Designing a minibinder against Asp-hemolysin

How does a helix grip a protein surface that is largely polar? The site considered here, on Asp-hemolysin from Aspergillaceae, consists mostly of beta strands, with a few nonpolar side chains among many charged and polar ones. A binder must cover the nonpolar surface while compensating the polar groups it separates from water. All structures and binding outcomes below come from computation, and none from measurement.

Target sequence: MSSKKWVSICLLNTMSSTLSIRNASLSWGKWHEDGDQDNEISNSEVDNKTARSNESVKINSCGREGSPSGTMGGFEIYDGETKIGKIHWDCPWGGDNEFVVDERDEGYMVDVGSWSSQDAIGTVQVAVDKLD

Starting minibinder, 84 residues: QKLSPEERRRLARSIERLFRLLKDGPPRAKKDPDLGEALEFHTAVQLRRFGERISDDDPELRALYERLRRYFRENYNGERAAEV

A model of the two together, with the target as the first chain:
Amino acid sequence: MSSKKWVSICLLNTMSSTLSIRNASLSWGKWHEDGDQDNEISNSEVDNKTARSNESVKINSCGREGSPSGTMGGFEIYDGETKIGKIHWDCPWGGDNEFVVDERDEGYMVDVGSWSSQDAIGTVQVAVDKLD
Amino acid sequence: QKLSPEERRRLARSIERLFRLLKDGPPRAKKDPDLGEALEFHTAVQLRRFGERISDDDPELRALYERLRRYFRENYNGERAAEV
Repeated sequence: MSSKKWVSICLLNTMSSTLSIRNASLSWGKWHEDGDQDNEISNSEVDNKTARSNESVKINSCGREGSPSGTMGGFEIYDGETKIGKIHWDCPWGGDNEFVVDERDEGYMVDVGSWSSQDAIGTVQVAVDKLD
Repeated sequence: QKLSPEERRRLARSIERLFRLLKDGPPRAKKDPDLGEALEFHTAVQLRRFGERISDDDPELRALYERLRRYFRENYNGERAAEV
């Protein structure tokens, strides 16, 4: 791993429908393939990721080498045309990390696991379900 | 403090739904460790939530919950399963 400022989001979809991603965007850093910080991917490639029922998908971002920067950005999660919520983070070069889910639809459950306030945010478990 | 009949039915269905998710989980977790960890996270959160909602005077629902908790503990190997 070439950057020490990173986040990995493991999204588990426990809905019966497919979870999709929209509006992936970064203010700092890059998206990358799981397990490979050197293989950068685009916003569009993140937006094309899905998780089928009872499957998970990984979303990864890190700072760029040779720059005193971290990763800051986010994406929105969807059930068809219904926005479930917005996931966003700041993993700065200096200072504390932040990881937030907001803009949530009350018809859905979004459970967020632990993450580190220092250094790398780490791998954050996020579980999504549709409420009865 | 006590669950309405409708709330009780929903909770029981939620417990059973989680059972079904976990039943196929162990071989899937071997092939995909990230999925395994995700399932353990979700299950631990749900078990805590379920445990807090079950009335002390509902032994049938408690028994269903305890069967799920035991299944998770016995069939998954992560730290979260060990702690439930």

Helix 2 of the binder lies against the strands. Its Ala38, Leu39 and His42 meet target Leu12, its Phe41 covers a patch around target Gly113, and its Asp34 and Arg49 pair with target Lys58 and Asp111, respectively. Helix 1 adds further contacts. Each variant is built on the best design so far, called the reference, and compared with it. Substitutions always refer to the binder.

Predicted binding by the Leu39His + Gln46Glu + Arg49Met variant trails far behind that of the reference. In the reference, Leu39 rests on target Leu12, Gln46 grazes target Met109 and Asp111, and Arg49 forms its salt bridge. The variant has no reliable bound pose. Removing a positive charge and adding a negative one near an aspartate plausibly hurts, as may placing polar histidine against leucine.

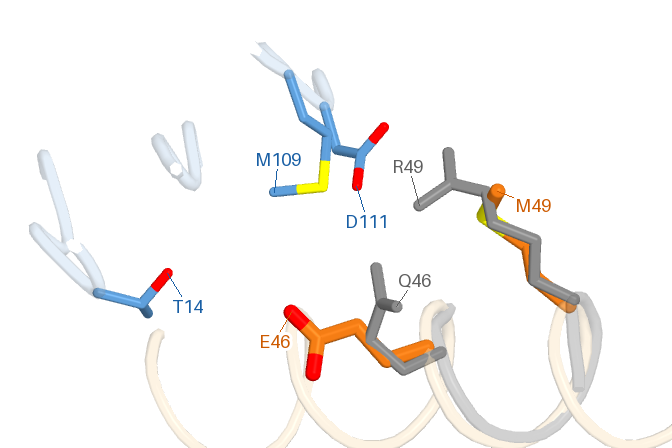
Gln46Glu and Arg49Met, laid onto the reference pose near target Thr14, Met109 and Asp111, with old side chains gray, new ones orange and target residues blue. These views use one predicted model apiece and draw its polar contacts as dashes; only those that persist from model to model count as bonds in the text.

His42Tyr + Arg80Asp is predicted to be a roughly neutral change. Tyrosine keeps the histidine's contacts with target Leu12, Thr14 and Ala127 and adds a hydrogen bond to target Asp129. Meanwhile, target Gln125 loses both its light contact with binder position 80 and its packing with binder Glu37. Gains and losses may cancel, and the starting design remains the reference.

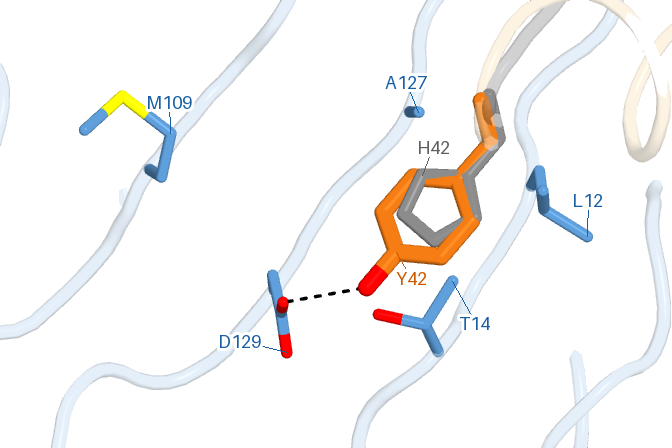
His42Tyr beside target Leu12, Thr14, Met109, Ala127 and Asp129.

According to the prediction, the Asp32Val + Ala38Val variant binds far worse than the reference. Asp32, in a binder loop, only brushes target Ser56, whereas Ala38 sits directly against target Leu12. The variant cannot be placed with confidence. One reading is that branched valine overfills a space suited to a methyl group, although the loop substitution may contribute.

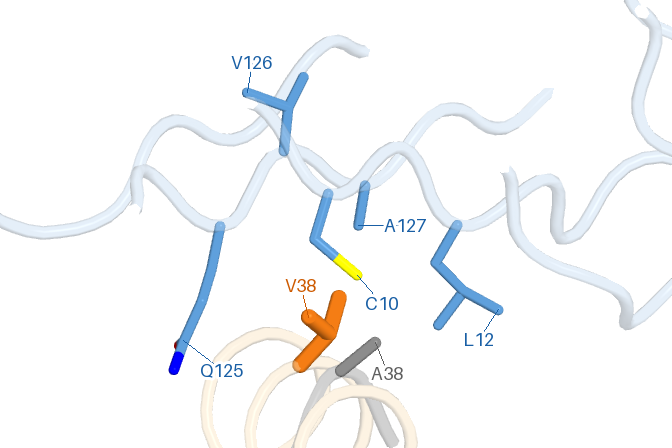
Ala38Val with target Cys10, Leu12, Gln125, Val126 and Ala127.

When Ala38Tyr + Phe41Ser + Arg49Leu is introduced, the modelled complex is much weaker. No dependable pose emerges, and the old contacts suggest three possible causes. Tyrosine brings bulk next to target Leu12, and leucine cannot form a salt bridge with target Asp111. Serine is too small to replace a ring that spans target Asp111, Val112, Gly113, Gln125 and Ala127.

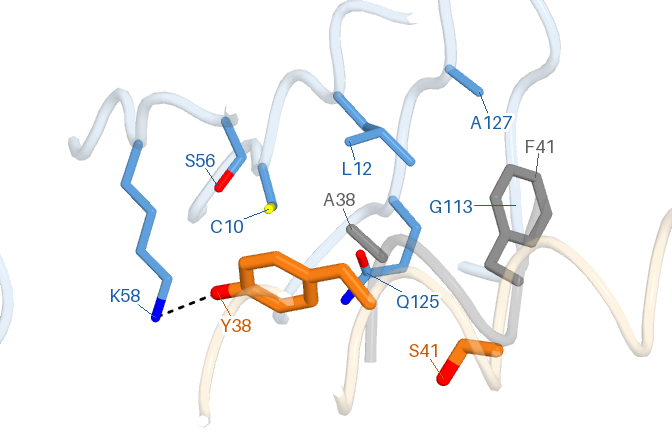
Ala38Tyr and Phe41Ser among target Cys10, Leu12, Ser56, Lys58, Gly113, Gln125 and Ala127.

The Leu21Gln + Leu35Ile + Arg80Gln variant seems, by prediction, to bind much less strongly than the reference. The binder's two leucines originally lie against target Asn54 and Glu55, respectively, showing that polar residues also offer packing surface, while Arg80 hardly reaches target Gln125. Altered polarity at 21 or branching at 35 could disturb the fit, but there is no trustworthy pose in which to check.

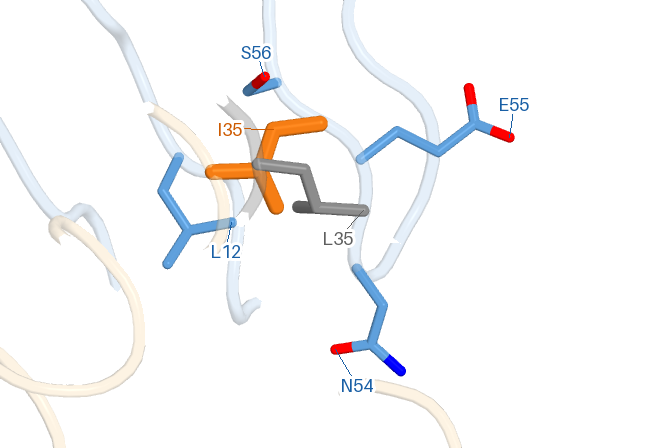
Leu35Ile near target Leu12, Asn54, Glu55 and Ser56.

Arg17Tyr + Leu21Pro, within helix 1, strongly disfavors predicted binding. Arg17 forms a salt bridge with target Asp129 and a hydrogen bond to the backbone of target Thr14, whereas tyrosine makes no lasting contact. Proline still touches target Asn54, but it lacks the backbone amide hydrogen that a helix uses. Lost polar contacts and a strained helix are both reasonable explanations.

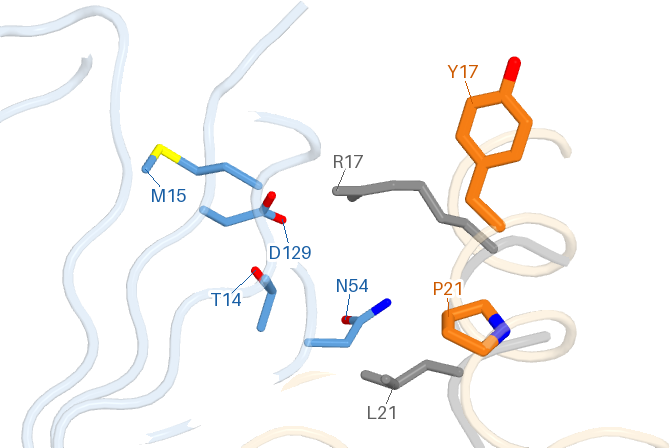
Arg17Tyr and Leu21Pro with target Thr14, Met15, Asn54 and Asp129.

Computed binding by the Leu21Ala + Phe41Val variant falls far short of that of the reference. Both side chains shrink, one facing target Asn54 and the other the patch around target Gly113, and the bound arrangement becomes uncertain. Glycine leaves the target backbone accessible to a flat ring, and compact valine probably cannot cover the same area.

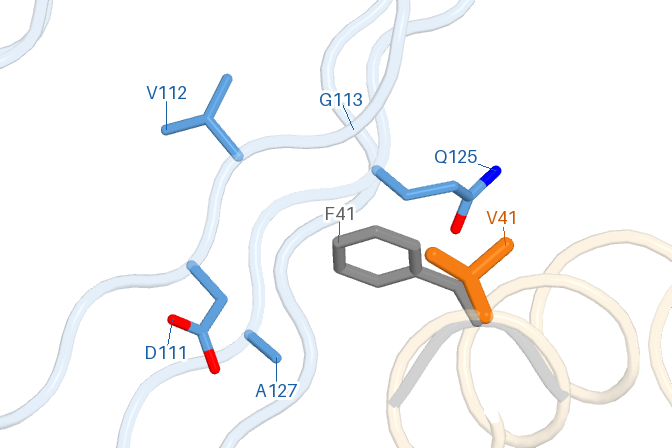
Phe41Val, laid onto the reference pose, with target Asp111, Val112, Gly113, Gln125 and Ala127.

Pro26Leu + Arg80Tyr is expected to give a better binder. Position 26, in helix 1, has no stable target contact before or after, and Tyr80, in helix 4, only grazes target Gln125, as arginine does. The contacts therefore do not explain the gain, though replacing proline might steady the helix. This variant becomes the reference, and both substitutions carry forward.

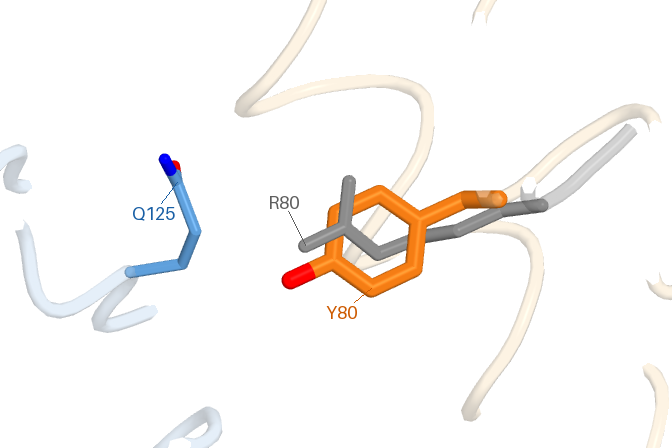
Arg80Tyr beside target Gln125.

The prediction has Leu21Thr + Glu37Tyr + His42Tyr binding about as well as the new reference. Threonine loosens the contact with target Asn54, while Tyr37 preserves packing against target Gln125. Tyr42 again forms a hydrogen bond to target Asp129, and binder Arg49 gains contact with target Met109. These effects may offset one another, and none of the substitutions is kept.

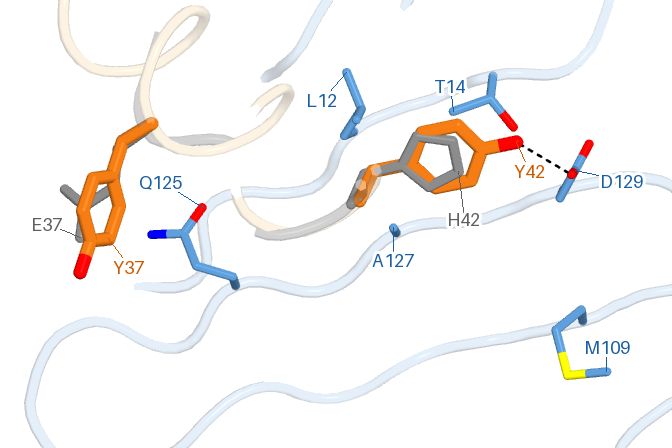
His42Tyr and Glu37Tyr with target Leu12, Thr14, Met109, Gln125, Ala127 and Asp129.

With Leu21Ala + Ala38Glu in place, the predicted complex is far weaker. Alanine offers target Asn54 less surface than leucine does, and glutamate puts a longer, charged side chain where a methyl group meets target Leu12. Burying a carboxylate against hydrocarbon is generally costly, but without a reliable pose this explanation remains an inference.

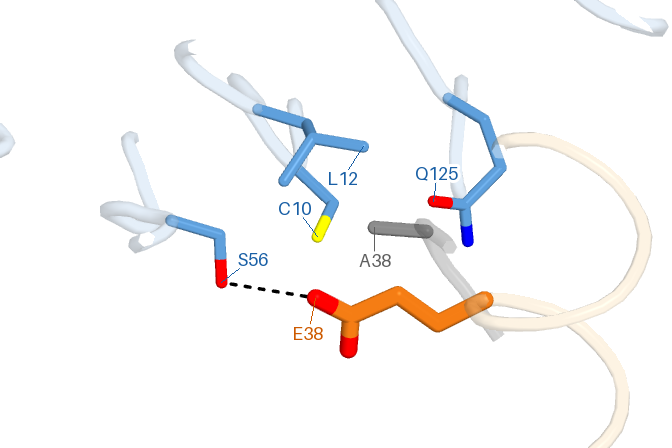
Ala38Glu near target Cys10, Leu12, Ser56 and Gln125.

In the model, Arg49His + Ala82Lys appears to bind less strongly than the reference. Histidine, shorter than arginine and mostly uncharged, gives up the salt bridge to target Asp111 and finds no steady replacement. Binder position 82 has no persistent target contact in either form, so the lost ion pair is the likelier cause, although it is not tested alone.

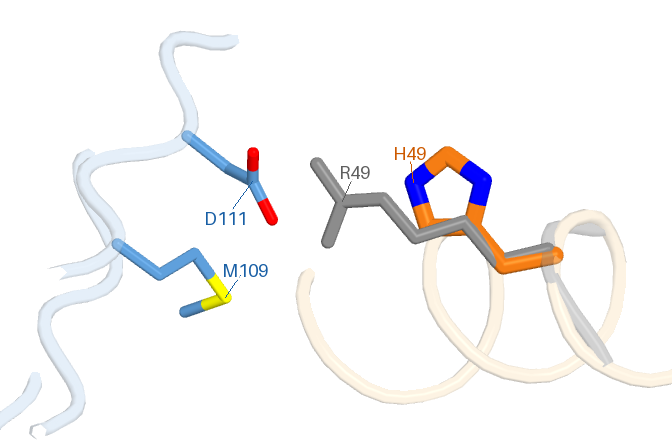
Arg49His with target Met109 and Asp111.

Leu35Lys + His42Val, within helix 2, is computed to disfavor binding heavily. In the reference, Leu35 leans on target Glu55 and His42 covers target Leu12, Thr14 and Ala127. Lysine might look like a good partner for glutamate, yet no convincing complex results. Valine may be too short to replace the ring, and an exposed ion pair need not repay lost packing.

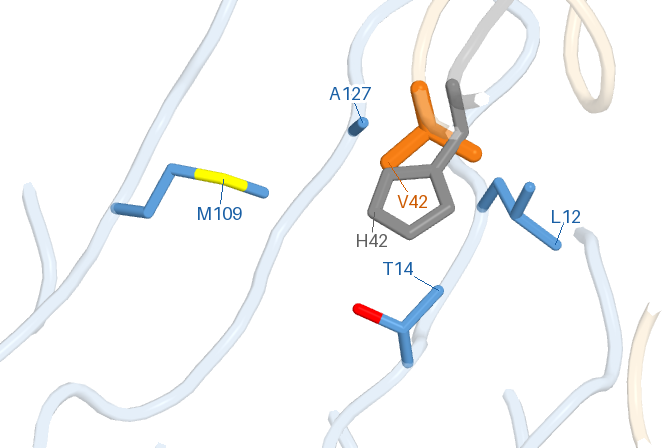
His42Val beside target Leu12, Thr14, Met109 and Ala127.

Modelled binding by the Leu35Asp + Val45Ile variant lags far behind that of the reference. Val45 makes only marginal contact with target Asp111 in the reference, which draws attention to position 35. Aspartate there would remove nonpolar surface and could repel target Glu55. The variant's placement is too uncertain to confirm this.

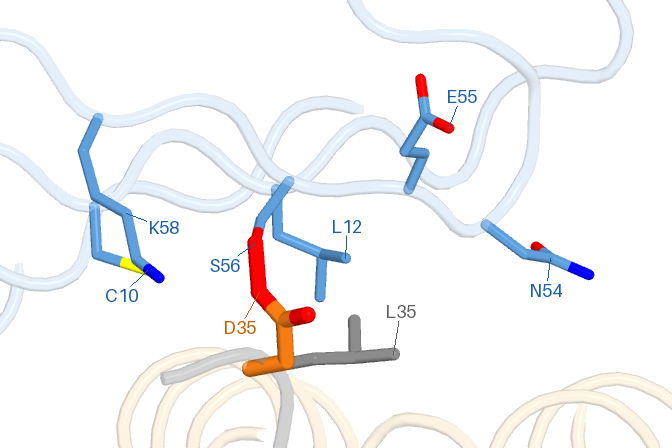
Leu35Asp among target Cys10, Leu12, Asn54, Glu55, Ser56 and Lys58.

Lys30Arg + Glu52Arg is probably neutral, going by the prediction. Neither position 30 in helix 1 nor position 52 in helix 2 engages the target consistently, before or after. Even against an acidic site, making the binder more positive seems to offer little when the new charge has no partner. The reference is unchanged.

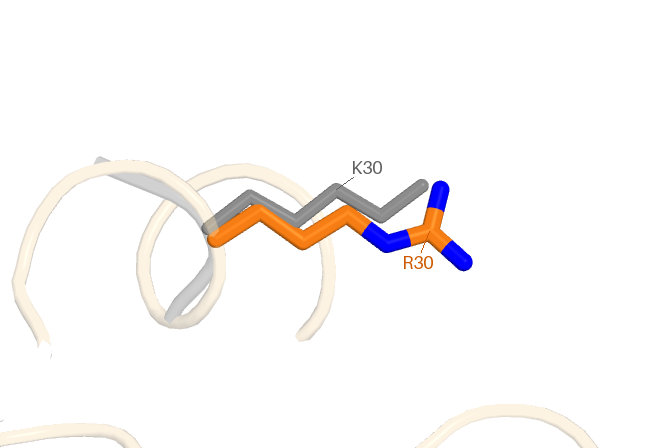
Lys30Arg, with no target residue close enough to be drawn.

According to the prediction, Leu35His + Phe41Arg + Arg49Phe binds worse than the reference. His35 stays against target Glu55 and adds a hydrogen bond to target Ser56. Phe49 loses the salt bridge to target Asp111; Arg41 takes it over and bonds to the backbone of target Val112, but leaves target Gln125 and Ala127. Contacts made by binder Leu21, Arg28 and Asp34 also shift. The new polar interactions apparently do not make up for the original arrangement of ring and charge.

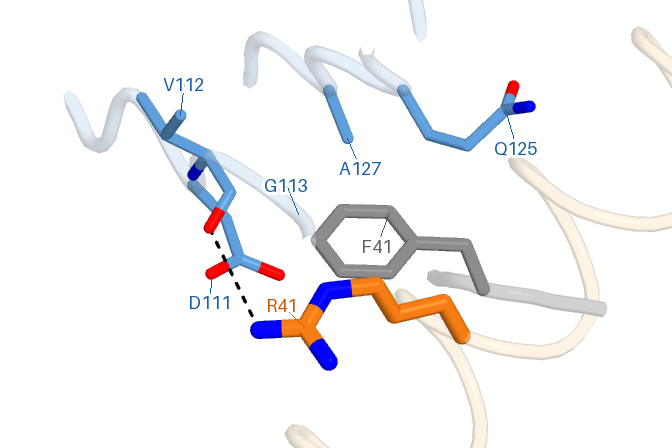
Phe41Arg with target Asp111, Val112, Gly113, Gln125 and Ala127.

When Arg9Ala + Gly25Thr + His42Tyr is introduced, the computed complex is tighter. Position 9 makes no regular target contact either way, but Thr25 reaches target Asn54, which glycine does not. Tyr42 retains the histidine's packing and adds its hydrogen bond to target Asp129, while binder Arg49 and Tyr80 settle against target Met109 and Gln125, respectively. Because His42Tyr also occurs in two neutral variants, the gain belongs to the combination. All three substitutions are kept.

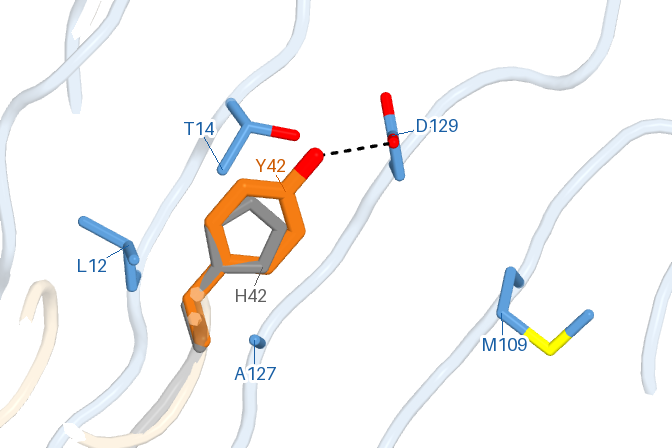
His42Tyr near target Leu12, Thr14, Met109, Ala127 and Asp129.

The best design overall thus carries Arg9Ala + Gly25Thr + Pro26Leu + His42Tyr + Arg80Tyr. It is predicted to bind better than the starting design, with a confidently modelled interface.

Final sequence: QKLSPEERARLARSIERLFRLLKDTLPRAKKDPDLGEALEFYTAVQLRRFGERISDDDPELRALYERLRRYFRENYNGEYAAEV

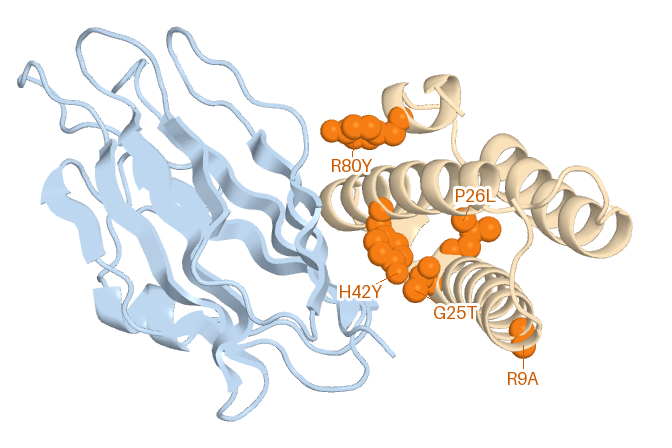
The final complex, with the target pale blue, the binder pale orange and side chains that differ from the start as orange spheres.

The predictions favor an interface carried by helix 2, although grouped substitutions make each positional preference an inference. Against target Leu12, they favor small Ala38 and nonpolar Leu39. They favor a phenylalanine ring at 41, over the patch around target Gly113, and a ring at 42, where tyrosine also reaches target Asp129. Charge pairs flank this core: binder Asp34 with target Lys58, and binder Arg49 with target Asp111. Further packing comes from Leu35 on target Glu55, Leu21 and Thr25 on target Asn54, and Glu37 and Tyr80 on target Gln125.

The same predictions argue against enlarging binder position 38, replacing the rings at 41 or 42 with short side chains, putting a charge at 35, removing Arg49, or introducing proline into helix 1. The designs they favor preserve the core packing and its flanking salt bridges while adding contacts around the edges.